# Mutating a minibinder against phosphoribosyl-AMP cyclohydrolase

The target was a eukaryotic phosphoribosyl-AMP cyclohydrolase, or possibly one domain of it. The binding site covered a stretch of β-sheet and the helices and loops beside it, and the binder was a 76-residue miniprotein with four helices.

Target sequence: MEVLFKPTKASEVPIRHDYDQAVSYFVGAAAAGDDIGIKEDKGFAINPWTAVRFENSKTILNADSATAMGEYYFTTLEGTVAKVEYTFQYKRGADGNLKIVVHHSSLPYSP

Starting binder: SSFENLHILFLISFLKKLEGNEEALEKAKRRHPETSPEELRERIRRAIELFERAAENASEEDEEFVEFIRRVRRER

A model of the two together, with the target as the first chain:
Amino acid sequence: MEVLFKPTKASEVPIRHDYDQAVSYFVGAAAAGDDIGIKEDKGFAINPWTAVRFENSKTILNADSATAMGEYYFTTLEGTVAKVEYTFQYKRGADGNLKIVVHHSSLPYSP
Amino acid sequence: SSFENLHILFLISFLKKLEGNEEALEKAKRRHPETSPEELRERIRRAIELFERAAENASEEDEEFVEFIRRVRRER
Repeated sequence: MEVLFKPTKASEVPIRHDYDQAVSYFVGAAAAGDDIGIKEDKGFAINPWTAVRFENSKTILNADSATAMGEYYFTTLEGTVAKVEYTFQYKRGADGNLKIVVHHSSLPYSP
Repeated sequence: SSFENLHILFLISFLKKLEGNEEALEKAKRRHPETSPEELRERIRRAIELFERAAENASEEDEEFVEFIRRVRRER
């Protein structure tokens, strides 16, 4: 399955094109294994967050796709909140299920 | 909303693919000695629980999006 995936914490392979490369980012190179793990990946999803919250801003619907922008918030052990802006796009796959095709994350502007 | 749930389910699917993969967890011990297989399993389990809880607390439903999901699943 193909996806356009650009996370916030990847510098060696900042743009990823398939499900395995996305798995590596979220679970880390170690957990993803030798055949799909990307060395820089520490596992964004398995970082010891204490809370996660999504706040969707707007979704644009088409006949067989949905595109959304919003923010998600991750709370650290220290109580600091990491705010990340997202753009997601889902499209109906051949099996009739929605598949993610775009996952772009960015950090808020910081002067 | 139902859209936020799709993102959360997407992340959970990644985590669950690895939860039962004993071979990958043993390789992680060799390559990342600072994180034991037991610690990695616990982090995966905790992440799954955290994201499942986030899905339960998602914001109110967007009726237009719910109808879109229903329509996509009905059509072949």

Every structure and outcome here was computed, and none was measured in an experiment. A script chose the mutations, always in the binder, and each variant was built on the best design so far and compared with it.

## R43F

Binder R43, in helix 3, only grazed target I46. Taken alone, R43F was predicted to bind less tightly than the starting design. The variant could not be placed on the target with confidence, so there were no reliable contacts to explain the loss, and it was dropped.

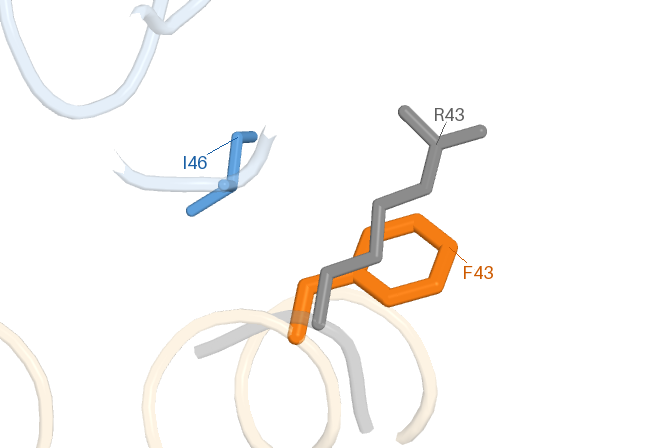
R43F near target I46, with the old side chain in gray, the new one in orange and target residues in blue. These views use one predicted model apiece and draw its polar contacts as dashes; the text goes by what most predictions agree on, which may be fewer bonds.

## L6I + R46E + V72I + E75D

Binder L6 rested on target Y90, and R46 brushed target P48 and W49. Near the binder's C-terminus, V72 lay against target R92 and L98, while E75 made a backbone hydrogen bond to R92.

These mutations made no clear difference to predicted binding and were not kept. Both isoleucines preserved the old contacts, as might be expected when one aliphatic side chain replaces another. E46 had no steady partner, and D75 only skimmed target R92.

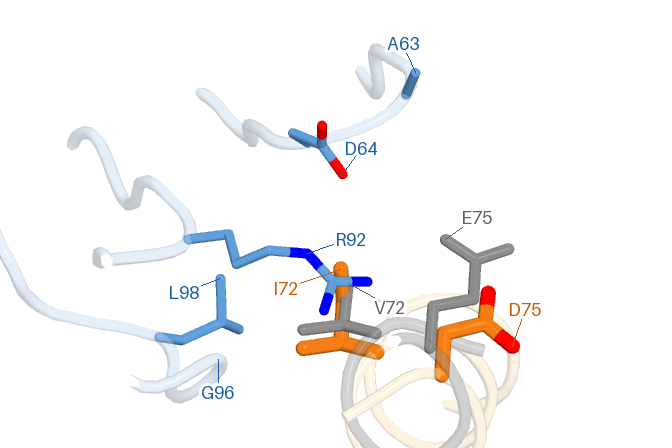
V72I and E75D with target A63, D64, R92, G96 and L98.

## R31D

Binder R31, in helix 2, formed a salt bridge with target D34. The computed verdict on reversing its charge was a gain, and R31D was carried forward.

The aspartate gave up the salt bridge but packed against target G28 and A30 and hydrogen-bonded to the backbone of A29, A30 and A31. A short carboxylate is well suited to accepting bonds from exposed backbone NH groups, and that probably anchored helix 2 better than a long, flexible arginine had.

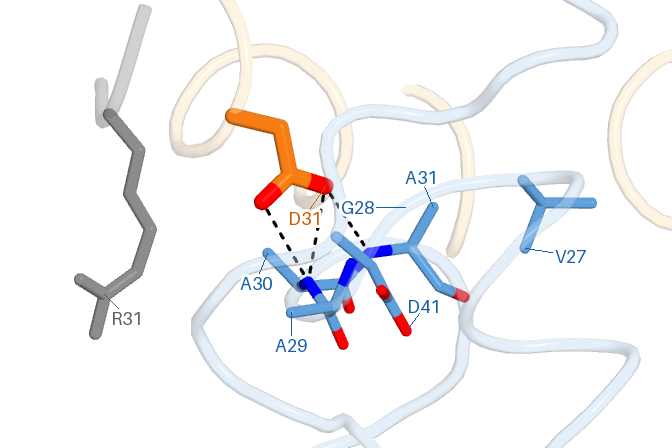
R31D with target V27 through A31 and D41, the old binder laid onto the new pose.

## K27R

In the updated design, binder K27 leaned on target A30. The K27R variant was predicted to bind more tightly than the best design so far, and replaced it.

R27 hydrogen-bonded to the backbone of target A30 and A31 and also reached G33, although binder D31 lost its bond to target A29. Arginine keeps lysine's charge while offering a broader set of hydrogen-bond donors, which likely suited the backbone carbonyls here.

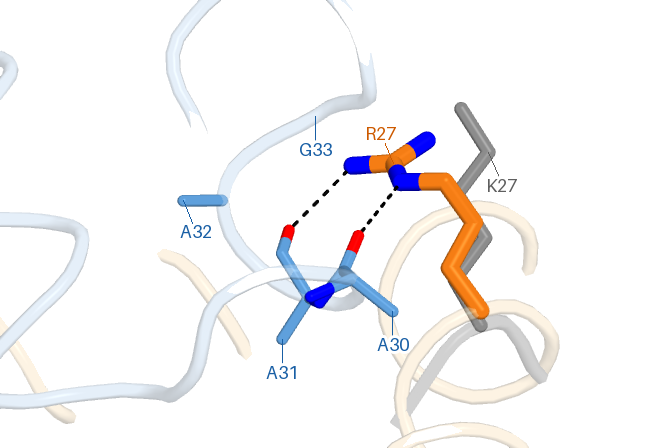
K27R beside target A30, A31, A32 and G33.

## R27E + A28E + R30Q + R73E

Binder R27 held the target backbone at A30 and A31, A28 grazed target A31, and R30 had by now formed a salt bridge with target D34. Over in helix 4, R73 was just within reach of target G96.

Together, these mutations made predicted binding far worse, and they were discarded. E27 lost the backbone bonds and put a negative charge near target D34. E28 packed on target A30, but Q30 and E73 found no lasting contact. Repulsion and the lost polar bonds were plausible causes, though no single mutation could be blamed.

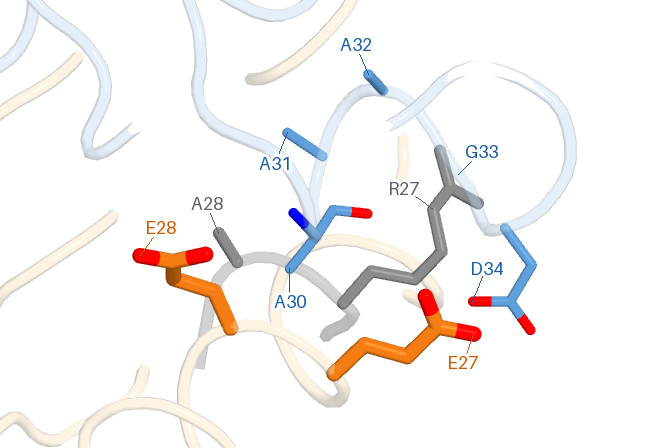
R27E and A28E next to target A30 through D34.

## H7F

Binder H7, in helix 1, sat against target F54 and F88 and hydrogen-bonded to Y90. The modelled result for H7F was a gain, so it joined the design.

F7 kept both aromatic neighbors, added target F26 and H103, and made a backbone hydrogen bond to Y90. This pocket was lined largely with aromatic rings, and a nonpolar phenyl group probably filled it better than histidine's smaller, polar ring.

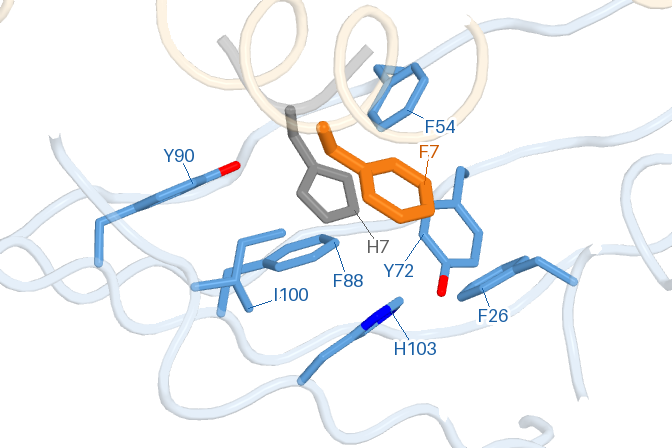
H7F among target F26, F54, Y72, F88, Y90, I100 and H103.

## F10E + F14M

Further along helix 1, binder F10 touched target Y19 and I100, and F14 touched target V23 and F26. The double variant was expected to bind more tightly than the best design so far, and both mutations stayed.

E10 let go of target I100 but hydrogen-bonded to Y19, while M14 spread across Y19, V23 and F26. A carboxylate can pair with a tyrosine hydroxyl, and flexible methionine can follow the surface of a helix. Either mutation, or both, could have supplied the benefit.

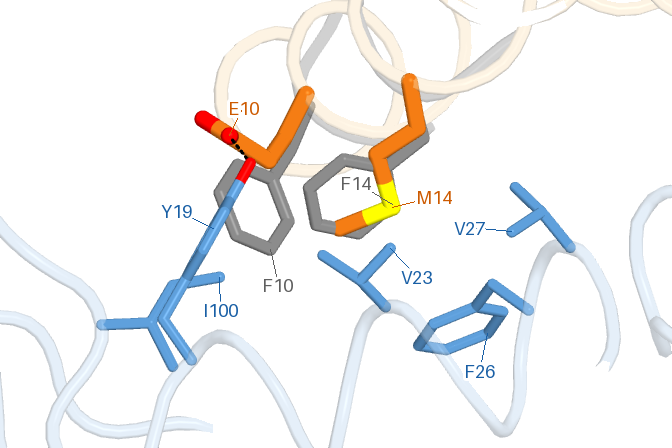
F10E and F14M with target Y19, V23, F26, V27 and I100.

## I69S + E75T

Binder I69, in helix 4, packed against target L98, and E75 was at this point only in glancing contact with target R92. The pair left predicted binding about where it was, and was set aside.

S69 traded the hydrophobic contact for a backbone hydrogen bond to target R92, and T75 made no steady contact. The packing at position 69 seemed dispensable, unless other changes made up for it.

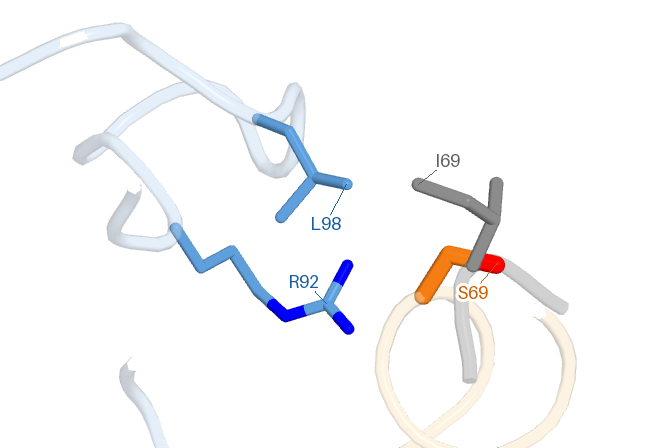
I69S near target R92 and L98.

## I69Y

Binder I69, still against target L98, next became a tyrosine. The computed verdict was neutral, and isoleucine remained. Y69 touched the same leucine and nothing new, suggesting that there was room for a ring but little for it to gain.

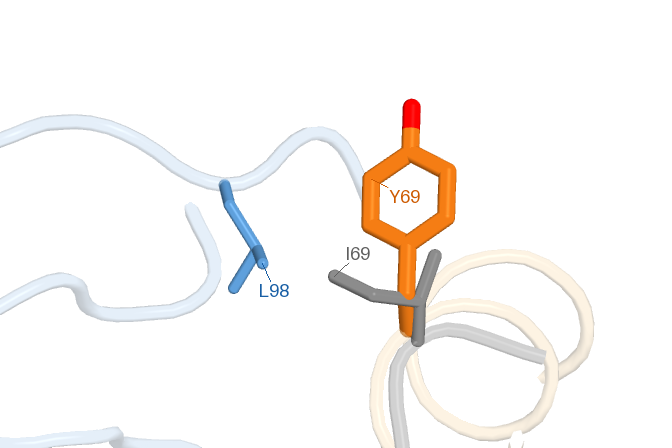
I69Y beside target L98.

## F3L + L6V + F65V + F68W

In helix 1, binder F3 contacted target N56, A68, Y86, F88 and Y90, and L6 contacted target Y90 and L98. In helix 4, F65 lay on target L61 and A66, and F68 on target L61, D64, S65, A66 and L98.

This variant was predicted to bind more tightly than the best design so far, and the whole set was adopted. L3 drew back to target Y90, with a backbone hydrogen bond, while V6 added target I100 and V65 kept only target L61. W68 retained most of the old packing and hydrogen-bonded to the backbone of target N62, which phenylalanine's ring cannot do.

Binder F7 also gained target Y72 and I100, though it lost its bond to Y90. The smaller neighbors may have let it settle deeper, but the credit belonged to the group.

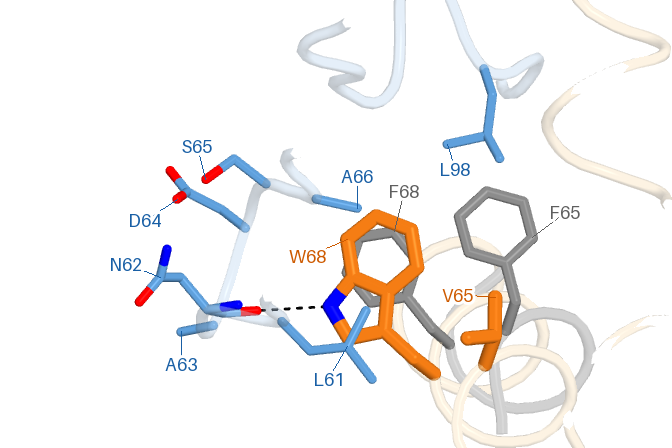
F68W and F65V against target L61 through A66 and L98.

## R76W

The binder's last residue, R76, made only slight contact with target R92. Tryptophan there made predicted binding neither better nor worse, and was not retained. W76 did pack on target R92, A94 and G96, but contacts from a potentially mobile chain end may count for little.

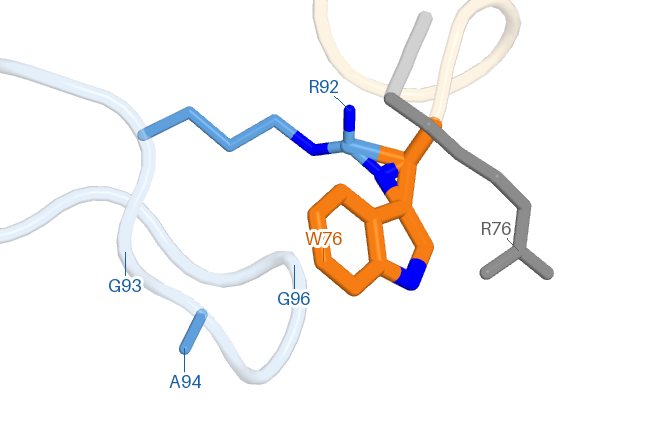
R76W with target R92, G93, A94 and G96.

## V6I + L50V

Binder V6 touched target Y90, L98 and I100, while L50, in helix 3, lay along target W49, T50 and A51. The pair came out neutral in the prediction and was left behind. Both replacements kept the same partners, so these positions appeared to tolerate modest changes in aliphatic size.

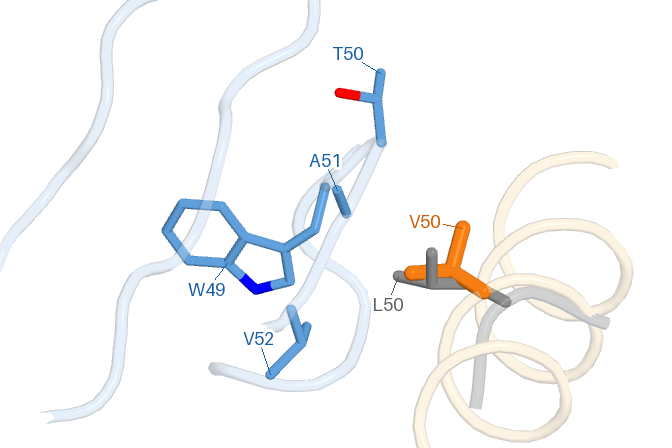
L50V along target W49, T50, A51 and V52.

## V6S + R43Y

Binder V6 sat in the hydrophobic patch of target Y90, L98 and I100, and R43 now packed on target I46. This variant was expected to bind less tightly than the best design so far, and was rejected.

S6 was left barely reaching target Y90, and Y43 contacted target P48 instead of I46. Serine was probably too small and polar for the patch. However, an aromatic at position 43 had already fared poorly on its own, so either mutation could have been responsible.

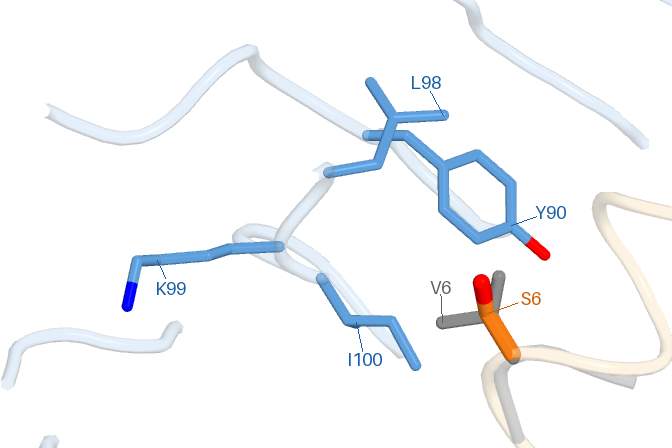
V6S with target Y90, L98, K99 and I100.

## E75L

Binder E75 was again making a backbone hydrogen bond to target R92. Leucine left modelled binding essentially unchanged, and was not adopted. L75 made the same bond, which fitted an interaction that did not need the glutamate side chain.

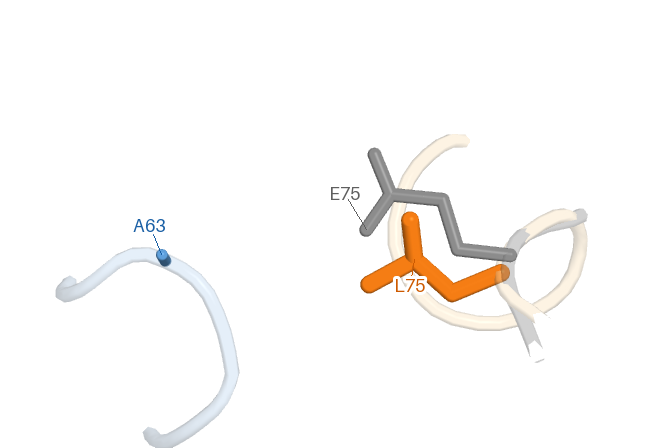
E75L with target A63.

## E4M

Binder E4, near the start of helix 1, rested against target F54. The predicted effect of E4M was neutral, so glutamate stayed. M4 extended the packing to target Y86 and F88, but binder F7 lost target Y72 and L50 lost target T50. The gains and losses may have cancelled.

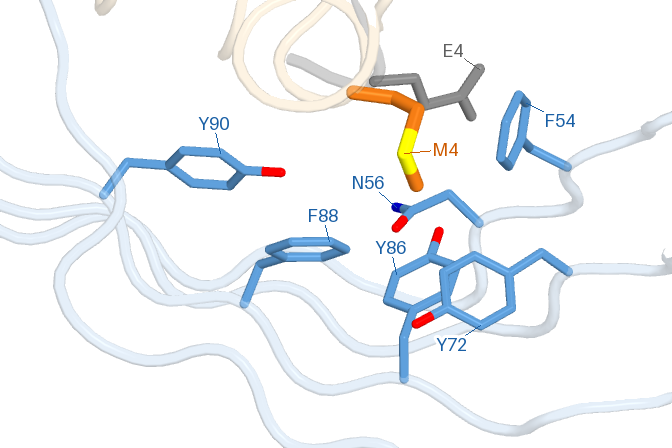
E4M among target F54, N56, Y72, Y86, F88 and Y90.

## E10D + A54Y

Binder E10 hydrogen-bonded to target Y19, and binder A54, in helix 3, grazed target V52. The variant was predicted to bind about as tightly as the best design so far, and went no further.

The shorter D10 lost the hydrogen bond, while Y54 packed on target V52 and F54. Either the new packing offset the loss, or neither interaction mattered much.

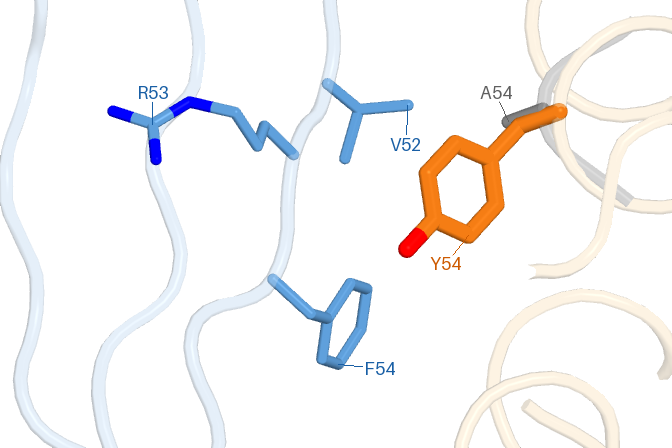
A54Y beside target V52, R53 and F54.

## D31L

Binder D31 packed on target G28 and A30 and bonded to the backbone of A29, A30 and A31. Leucine made predicted binding worse, so the aspartate was kept.

L31 touched only target A30, and binder R27 also lost its bond to target A31. Leucine resembles aspartate in shape, but its side chain cannot hydrogen-bond. Together with R31D, this suggested that the backbone bonds were what made aspartate valuable.

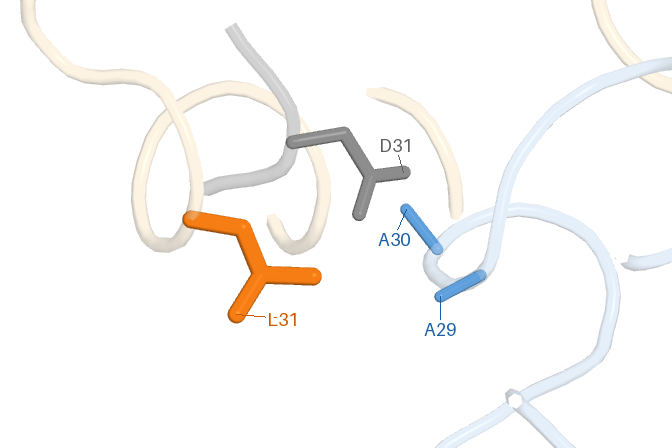
D31L near target A29 and A30, the old binder laid onto the new pose.

## L11V + L18I

Binder L11 and L18, both in helix 1, touched target F26 and A31 respectively. The computed verdict was neutral, and both leucines remained. V11 kept target F26, and I18 kept A31 while adding V27. Hydrophobic character probably mattered more here than exact branching.

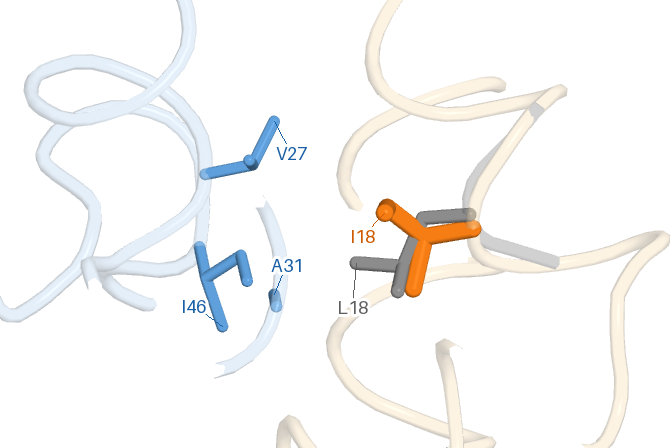
L18I with target V27, A31 and I46.

## The final design

The best design overall carried F3L + L6V + H7F + F10E + F14M + K27R + R31D + F65V + F68W. It was predicted to bind far better than the starting design, and its interface was modelled with confidence.

Final binder: SSLENVFILELISMLKKLEGNEEALERAKRDHPETSPEELRERIRRAIELFERAAENASEEDEEVVEWIRRVRRER

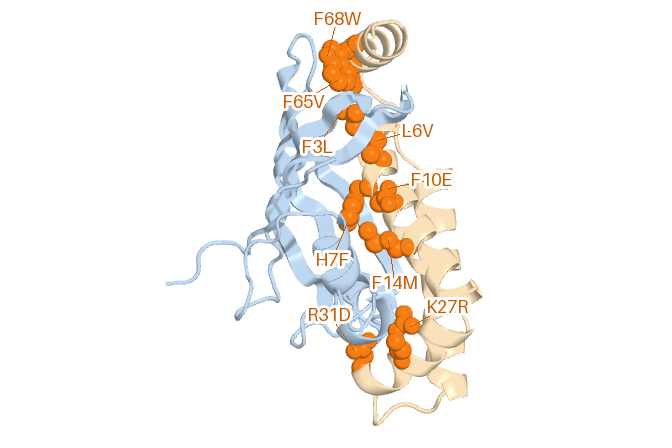
The final complex, with the target in pale blue, the binder in pale orange and side chains that differ from the start as orange spheres.

## What this target wants from a binder

The predictions favored a hydrophobic face on binder helix 1, centered on phenylalanine at position 7 in the pocket of target F26, F54, Y72, F88, I100 and H103. Aliphatic side chains suited positions 3, 6, 11 and 18 around it. Glutamate at 10 and methionine at 14 were favored as a pair near target Y19, though the glutamate's hydrogen bond was not shown to be essential.

On binder helix 2, the predictions favored polar side chains that grip the target backbone from A29 to A31: aspartate at 31 and arginine at 27. Arginine at 30 added a salt bridge to target D34. Elsewhere, binder L50 and F51 covered the target surface around A45 and W49 to V52, and W68, favored as part of a group, combined packing near target L61 and L98 with a bond to the N62 backbone.

The predictions argued against leucine or arginine at binder position 31 and phenylalanine at 43. Less certainly, since these came with other mutations, they disfavored serine at 6 and swapping the arginines at 27 and 30 for acidic or neutral residues near target D34. Extra hydrophobic bulk at binder positions 4, 69, 75 and 76 brought no predicted benefit.